Scientist: The target is single-stranded DNA-binding protein from Pseudomonadota: MQKNVFIGNLARAVAVTGTGDRAVARFTLIANEYAGKDKETGKTRERSVAIQFTAFRSKAEAIAKNAMRGDQLIVDYRVENNEYEKAGEIVYGYNFILEDFVFGAPGKEKREQFSRAG

The starting minibinder is: SIAKFFKRAMDFAMEFKRALIRKLRKILRKLAESDDDDDDRDRYERLMRLALKILKANHRFYEAYQYIYIKYQ

Backbone model:
Amino acid sequence: MQKNVFIGNLARAVAVTGTGDRAVARFTLIANEYAGKDKETGKTRERSVAIQFTAFRSKAEAIAKNAMRGDQLIVDYRVENNEYEKAGEIVYGYNFILEDFVFGAPGKEKREQFSRAG
Amino acid sequence: SIAKFFKRAMDFAMEFKRALIRKLRKILRKLAESDDDDDDRDRYERLMRLALKILKANHRFYEAYQYIYIKYQ
Repeated sequence: MQKNVFIGNLARAVAVTGTGDRAVARFTLIANEYAGKDKETGKTRERSVAIQFTAFRSKAEAIAKNAMRGDQLIVDYRVENNEYEKAGEIVYGYNFILEDFVFGAPGKEKREQFSRAG
Repeated sequence: SIAKFFKRAMDFAMEFKRALIRKLRKILRKLAESDDDDDDRDRYERLMRLALKILKANHRFYEAYQYIYIKYQ
């Protein structure tokens, strides 16, 4: 059993293909994670993690409509194998399927949009 | 004023959201660091799910307060 929650910021604007039950959106979230301290400098070391997620139907549409580059999302997801043959070789990949999400803190672009409206 | 009241409500909701996300990060760390002896794993998983539900509710309130603030400012 997998417990998959990821917290990250959108790398770029989200496009959706299709509508309703056929809507699909692929988007990338970026997280910077603590990775210890650098022994030579004593400074905090961070590791960037980027995961591309696939969302379907109403969730795909909601993210594409309401999220902007830089916005934080909290996503609940499952991992599926994506293995296929290419030129006689097996390619071992994964799909990260969105099951649910919550909007986190707004990014700079969204905050600027709100400031102009207000 | 009404606009001022709902601006403060918005700001509080965002502050709460940020704090709850910090708690969620700690819960996720505990789950990742759990020992094979896992009496606490089920508890942390339930806490994670509860935090996600609360974040959803908080975001709906944040949007409502934002709508009212923009409308009546």

Colleague: All structures and verdicts on binding here are computed, and none is measured.

Scientist: What happens with F6L, K17A and D36E in the binder?

Colleague: That design ranks far worse than the start, with no reliable placement on the target. Binder F6 and D36 have no stable target contacts, while K17, in the first helix, hydrogen-bonds to the backbone of target F103 and G104. Alanine's side chain cannot make those bonds, though the other substitutions may share the blame.

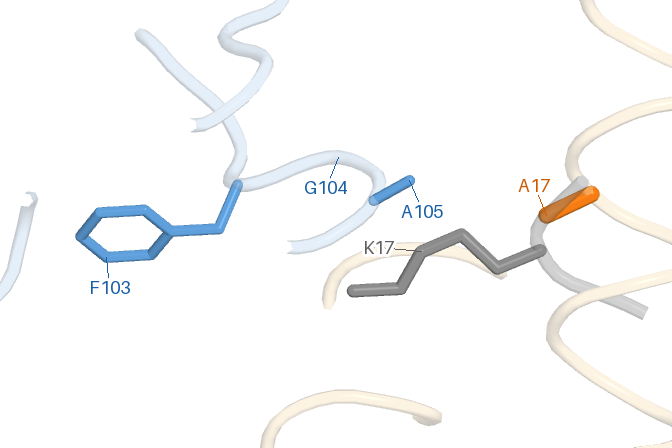
K17A overlaid on the earlier pose near target F103, G104 and A105, with the old side chain gray, the new one orange and target residues blue. Only one of the repeated predictions is pictured each time, with dashes for its possible hydrogen bonds; the text goes by what most predictions agree on, which may be fewer bonds.

Scientist: And K17A with M10L and I21V?

Colleague: The modelled interface deteriorates sharply, leaving the pose uncertain. In the starting binder, M10 rests against target F114, and I21 against target I7 and I74. Both replacements stay hydrophobic but reach less far, which might loosen the first helix as it loses the lysine's bonds.

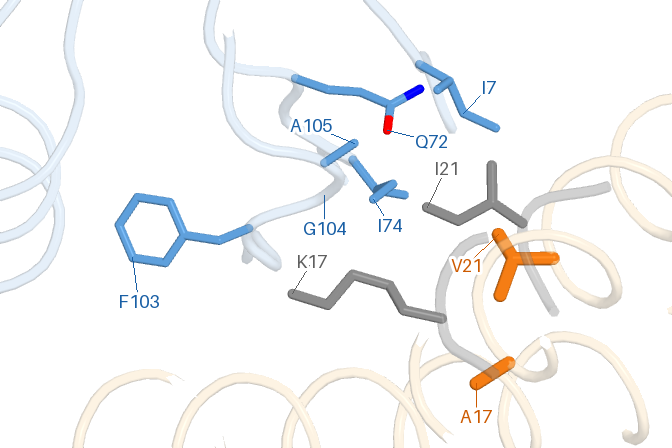
I21V and K17A overlaid on the earlier pose, with target I7, I74, F103 and G104.

Scientist: How about M14V, R49D, L52Y and Q66L?

Colleague: They are predicted to weaken binding greatly, and no dependable complex emerges. Binder M14 originally meets target P106, and Q66 meets target F114. On the second helix, R49 only grazes target K3, and L52 grazes target V5, I74 and V102. Tyrosine may be too bulky for that hydrophobic patch, and valine too short to replace methionine.

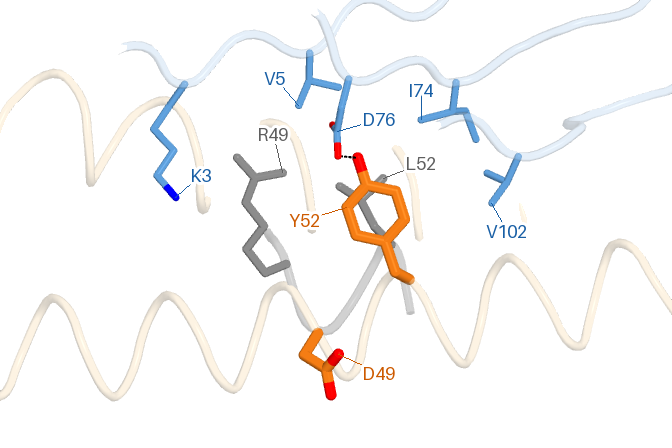
L52Y and R49D near target K3, V5, I74, D76 and V102.

Scientist: What do K17L, R25Q and Q66P do?

Colleague: The result is far inferior by the score, with no trustworthy pose. Leucine cannot supply K17's hydrogen bonds, and glutamine shortens the side chain that binder R25 lays against target I7. Proline, lacking a backbone NH, could also distort the second helix where it meets target F114.

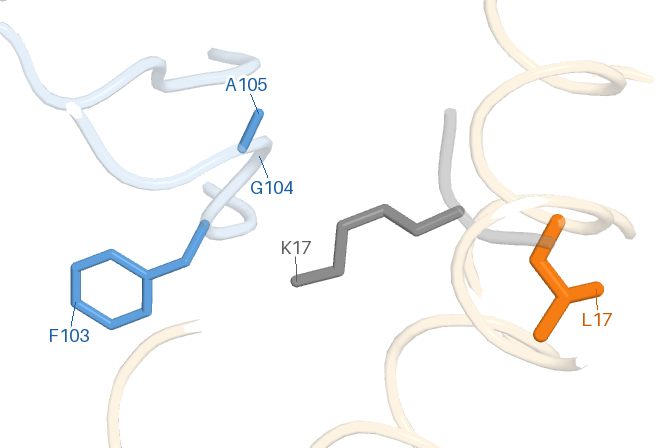
K17L overlaid on the earlier pose beside target F103, G104 and A105.

Scientist: Suppose K17A comes with K26Y and L50A.

Colleague: This ranks much worse, and the binder finds no definite position. Of these binder residues, only K17 steadily contacts the target. Its lost bonds could matter here, but so could indirect effects, since removing a leucine can destabilize the binder's own fold.

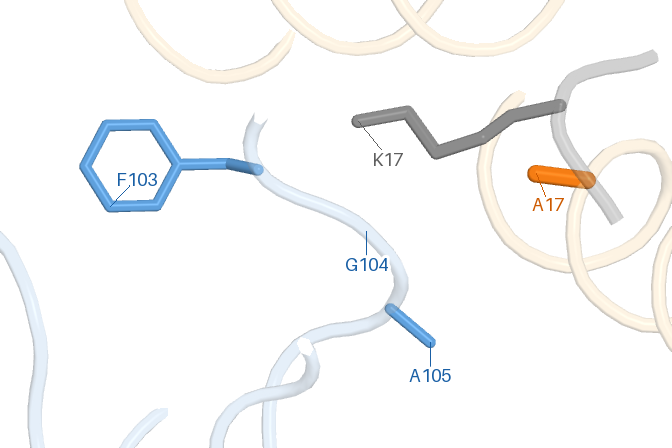
K17A with target F103, G104 and A105.

Scientist: What about M48L, R49S, L52E and L55V, all in the second helix?

Colleague: Predicted binding weakens severely, without a credible pose. Binder M48 starts against target V5, and L55 against target V102. Both are shortened, and serine removes R49's reach toward target K3. L52E puts a charge by target V5, I74 and V102, where shedding its water would probably be costly.

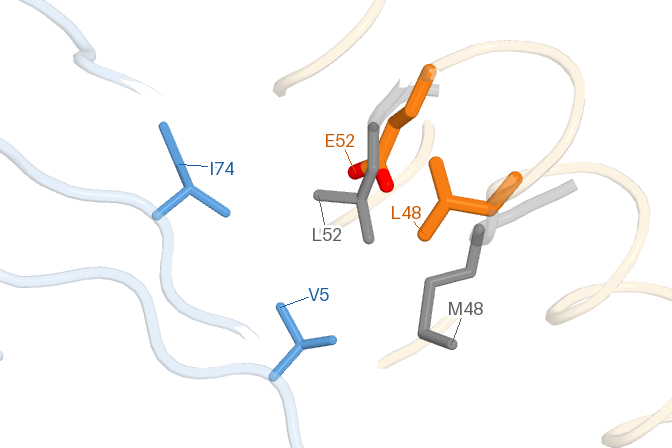
L52E and M48L overlaid on the earlier pose near target V5 and I74.

Scientist: And I21V, L24N, R49N and L55M?

Colleague: By the score, the design is greatly inferior, and its placement is unresolved. Binder I21 and L24 both lean on target I7 in the incumbent. Asparagine brings a polar amide to that hydrocarbon surface, making it a plausible culprit, although the substitutions facing target K3 and V102 cannot be excluded.

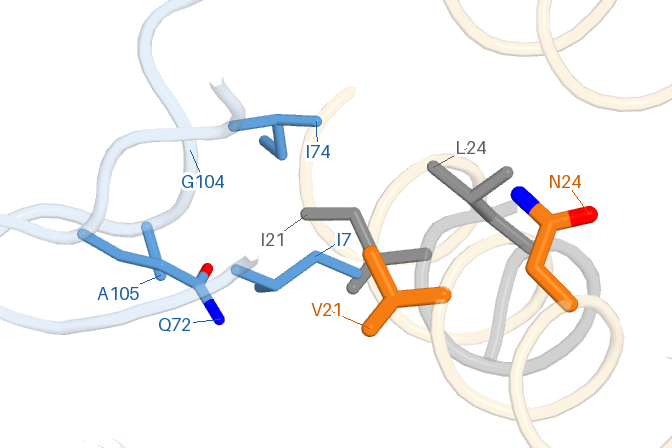
I21V and L24N overlaid on the earlier pose around target I7, Q72 and I74.

Scientist: How do R25K, L52F, L55N and I70K fare?

Colleague: The modelled interface deteriorates badly, with no convincing arrangement. Binder R25 and I70 originally touch target I7 and F114, respectively, and lysine retains some hydrocarbon for such contacts. I would sooner suspect the region around target V102, where phenylalanine adds bulk and asparagine replaces a nonpolar partner.

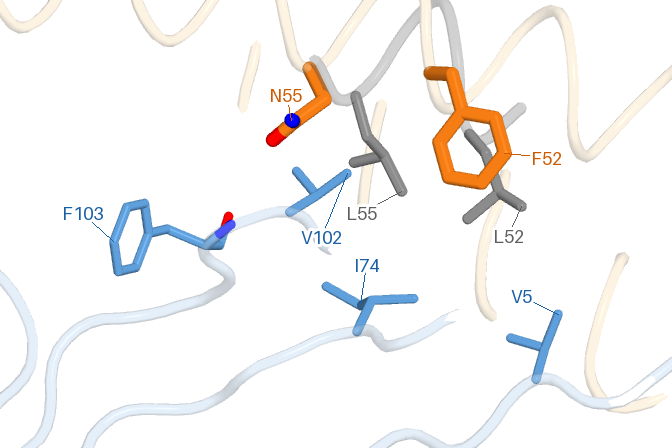
L52F and L55N overlaid on the earlier pose with target V5, I74, V102 and F103.

Scientist: What comes of M14I, R18F, E45D and M48E?

Colleague: A large drop in rank, and no reliable pose. Binder M14 contacts target P106, which R18 just brushes, and both become less flexible. Binder E45 forms a salt bridge with target K3 that the shorter aspartate might struggle to reach. M48E adds a charge beside nonpolar target V5.

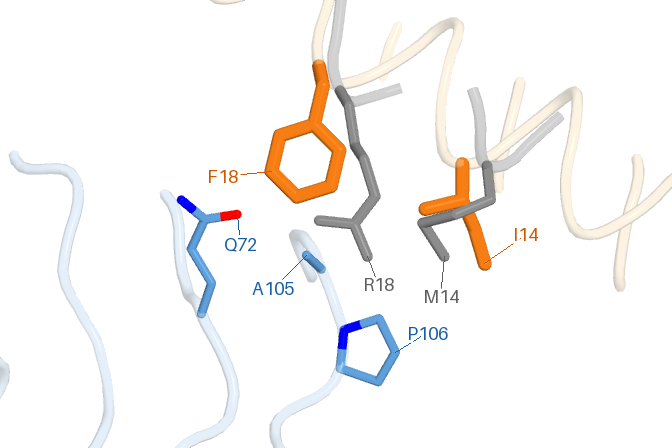
R18F and M14I overlaid on the earlier pose near target Q72, A105 and P106.

Scientist: Take K17M, L28I and L52Q.

Colleague: Binding is predicted to weaken greatly, with the pose undetermined, so the start remains the incumbent. Methionine lacks the amino group K17 offers the target backbone. Isoleucine reshapes binder L28 where it sits against target V5 and I7, and glutamine brings polarity toward target I74 and V102. Any could contribute.

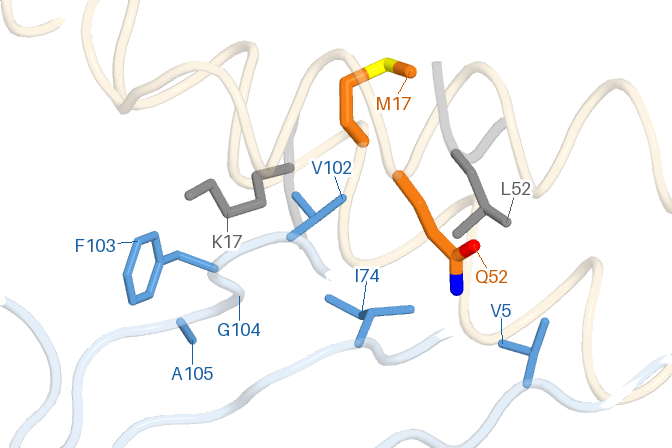
K17M and L52Q overlaid on the earlier pose with target V5, I74, V102, F103 and G104.

Scientist: What about I21V, D36E, I68M and I70K?

Colleague: This design ranks better and becomes the incumbent, carrying all four substitutions forward. Binder V21 keeps the contact with target I7 but gives up I74. K70 still lies against target F114, presumably through its hydrocarbon stem. Binder positions 36 and 68 have no steady target partner before or after, and K17 loses its hydrogen bond to target G104. These contacts do not explain the gain, but I21V, D36E and I70K are evidently tolerable in this combination.

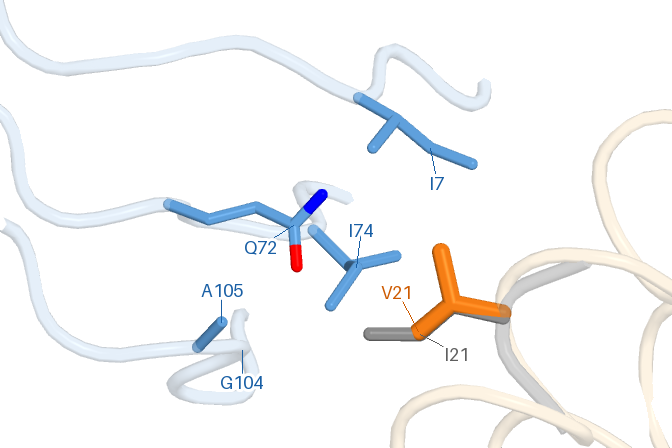
I21V among target I7, Q72, I74, G104 and A105.

Scientist: From there, what do L28V, D42I and H59I do?

Colleague: The modelled interface deteriorates steeply against the new incumbent and has no settled pose. Valine may not reach target V5 and I7 as binder L28 does, and isoleucine removes the histidine ring resting against target F103. Binder D42 has no lasting target contact to lose.

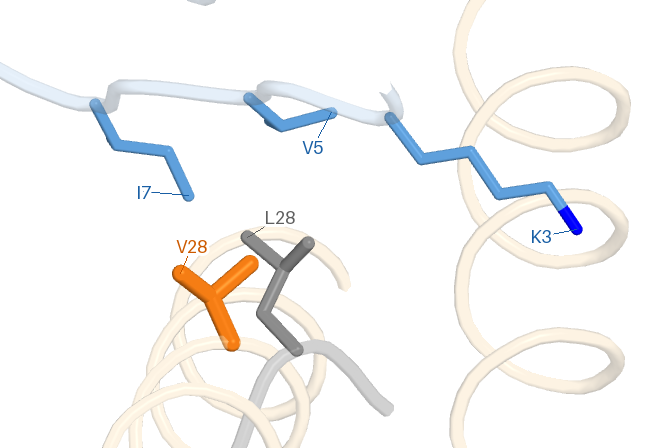
L28V beside target K3, V5 and I7.

Scientist: And K17E, L28I, R49F and L55K?

Colleague: They rank far worse, yielding no dependable placement. In the incumbent, binder K17 donates a hydrogen bond to the target F103 backbone, and R49 now forms a salt bridge with target D76. Neither replacement can do the same. L28I changes the shape facing target V5 and I7, while L55K puts a charge near target V102.

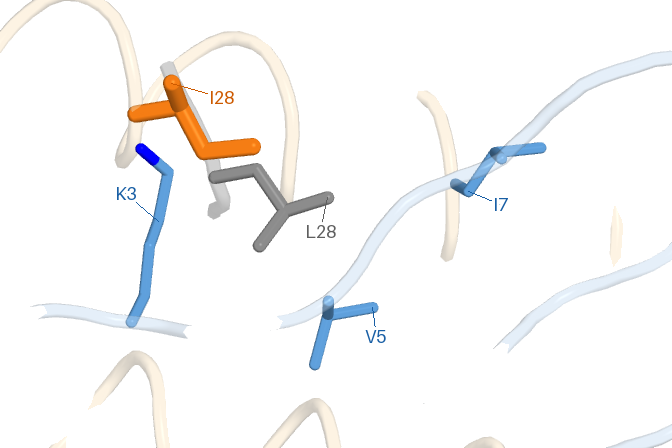
L28I overlaid on the earlier pose by target K3, V5 and I7.

Scientist: How does the design with R18L, L24Q, A32V and D42W compare?

Colleague: It is far inferior by the score, with no clear pose. Binder R18 only skims target A105, and A32 and D42 make no persistent target contact. L24 does lie against target I7. As with asparagine earlier, a polar amide there may suit the surface poorly, though neither is tested alone.

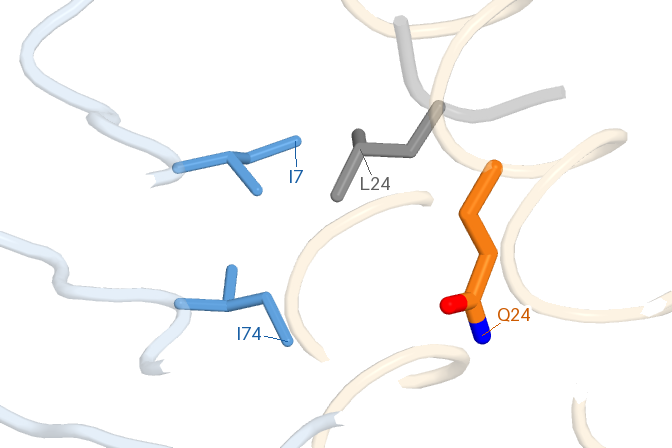
L24Q overlaid on the earlier pose near target I7 and I74.

Scientist: What happens with K17A, M48A and K53A?

Colleague: The modelled interface improves, and all three enter the incumbent. Binder A17 touches target A105, replacing the lysine's bond to F103 and contact with G104. A48 gives up methionine's contacts with target K3 and V5, while position 53 still has no steady partner.

The pose also shifts. Binder M14 gains target R111 and V21 gains target Q72, although binder R18 comes close to the similarly positive R111. Binder M10 leaves target F114, and L24 and L28 leave target I7. Smaller side chains may let the helices settle differently. Since K17A also appears in designs that rank far worse, its effect seems to depend on the surrounding sequence.

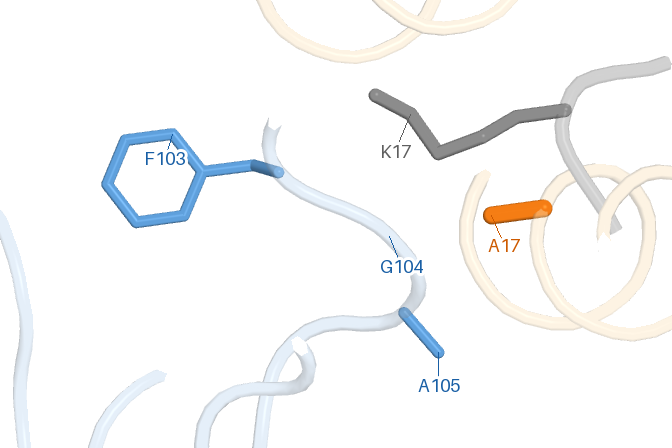
K17A next to target F103, G104 and A105.

Scientist: And M14D, V21I and Q66M on that incumbent?

Colleague: Predicted binding weakens sharply, and no reliable pose remains. Aspartate removes binder M14's long nonpolar surface from target P106 and R111. Methionine cannot reproduce binder Q66's hydrogen bonds to target Q113 and the K110 backbone. Isoleucine at binder position 21 fits the starting pose, but might crowd target I7 and Q72 in this one.

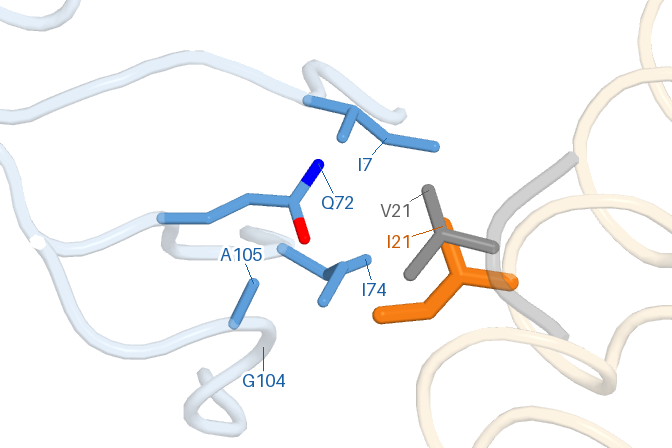
V21I with target I7, Q72, I74, G104 and A105.

Scientist: Which design is best overall?

Colleague: The one carrying K17A, I21V, D36E, M48A, K53A, I68M and I70K. It ranks better than the start and has a confidently predicted interface: SIAKFFKRAMDFAMEFARALVRKLRKILRKLAESDEDDDDRDRYERLARLALAILKANHRFYEAYQYMYKKYQ

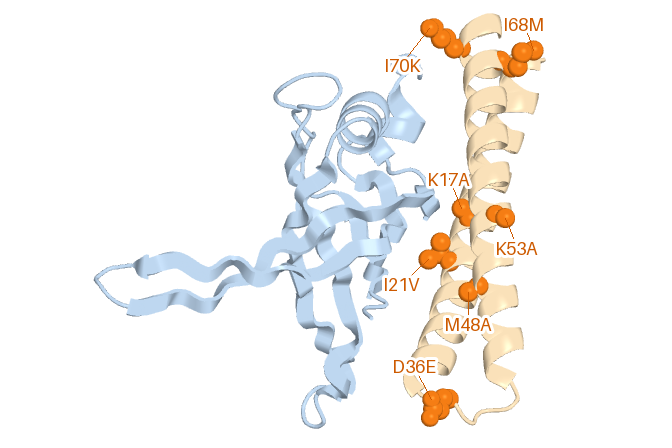
The whole final complex, with the target pale blue, the binder pale orange and side chains differing from the start as orange spheres.

Scientist: So what does this target want from a binder?

Colleague: The predictions favor nonpolar cover for its strands: binder V21 on target I7, L24 on I74, L28 on V5, and L52 on I74 and V102. Long binder side chains add to this, with R25 against target I7 and K56 against V102, while the binder's H59 ring meets target F103.

Farther along, they favor binder M14 against target P106 and R111, Y62 against P106 and K110, and K70 against F114. Polar groups have specific partners: binder E45 pairs with target K3, Q66 hydrogen-bonds to Q113 and the K110 backbone, and Q73 to the F114 backbone. Alanine suits binder positions 17 and 48 in the final combination.

The predictions disfavor designs with polar or charged residues at binder positions 24, 52 and 55, aromatic bulk at 52, beta-branched residues at 14 or 28, or replacements for Q66 that lack its amide. Because substitutions always come in groups, each of these preferences remains an inference.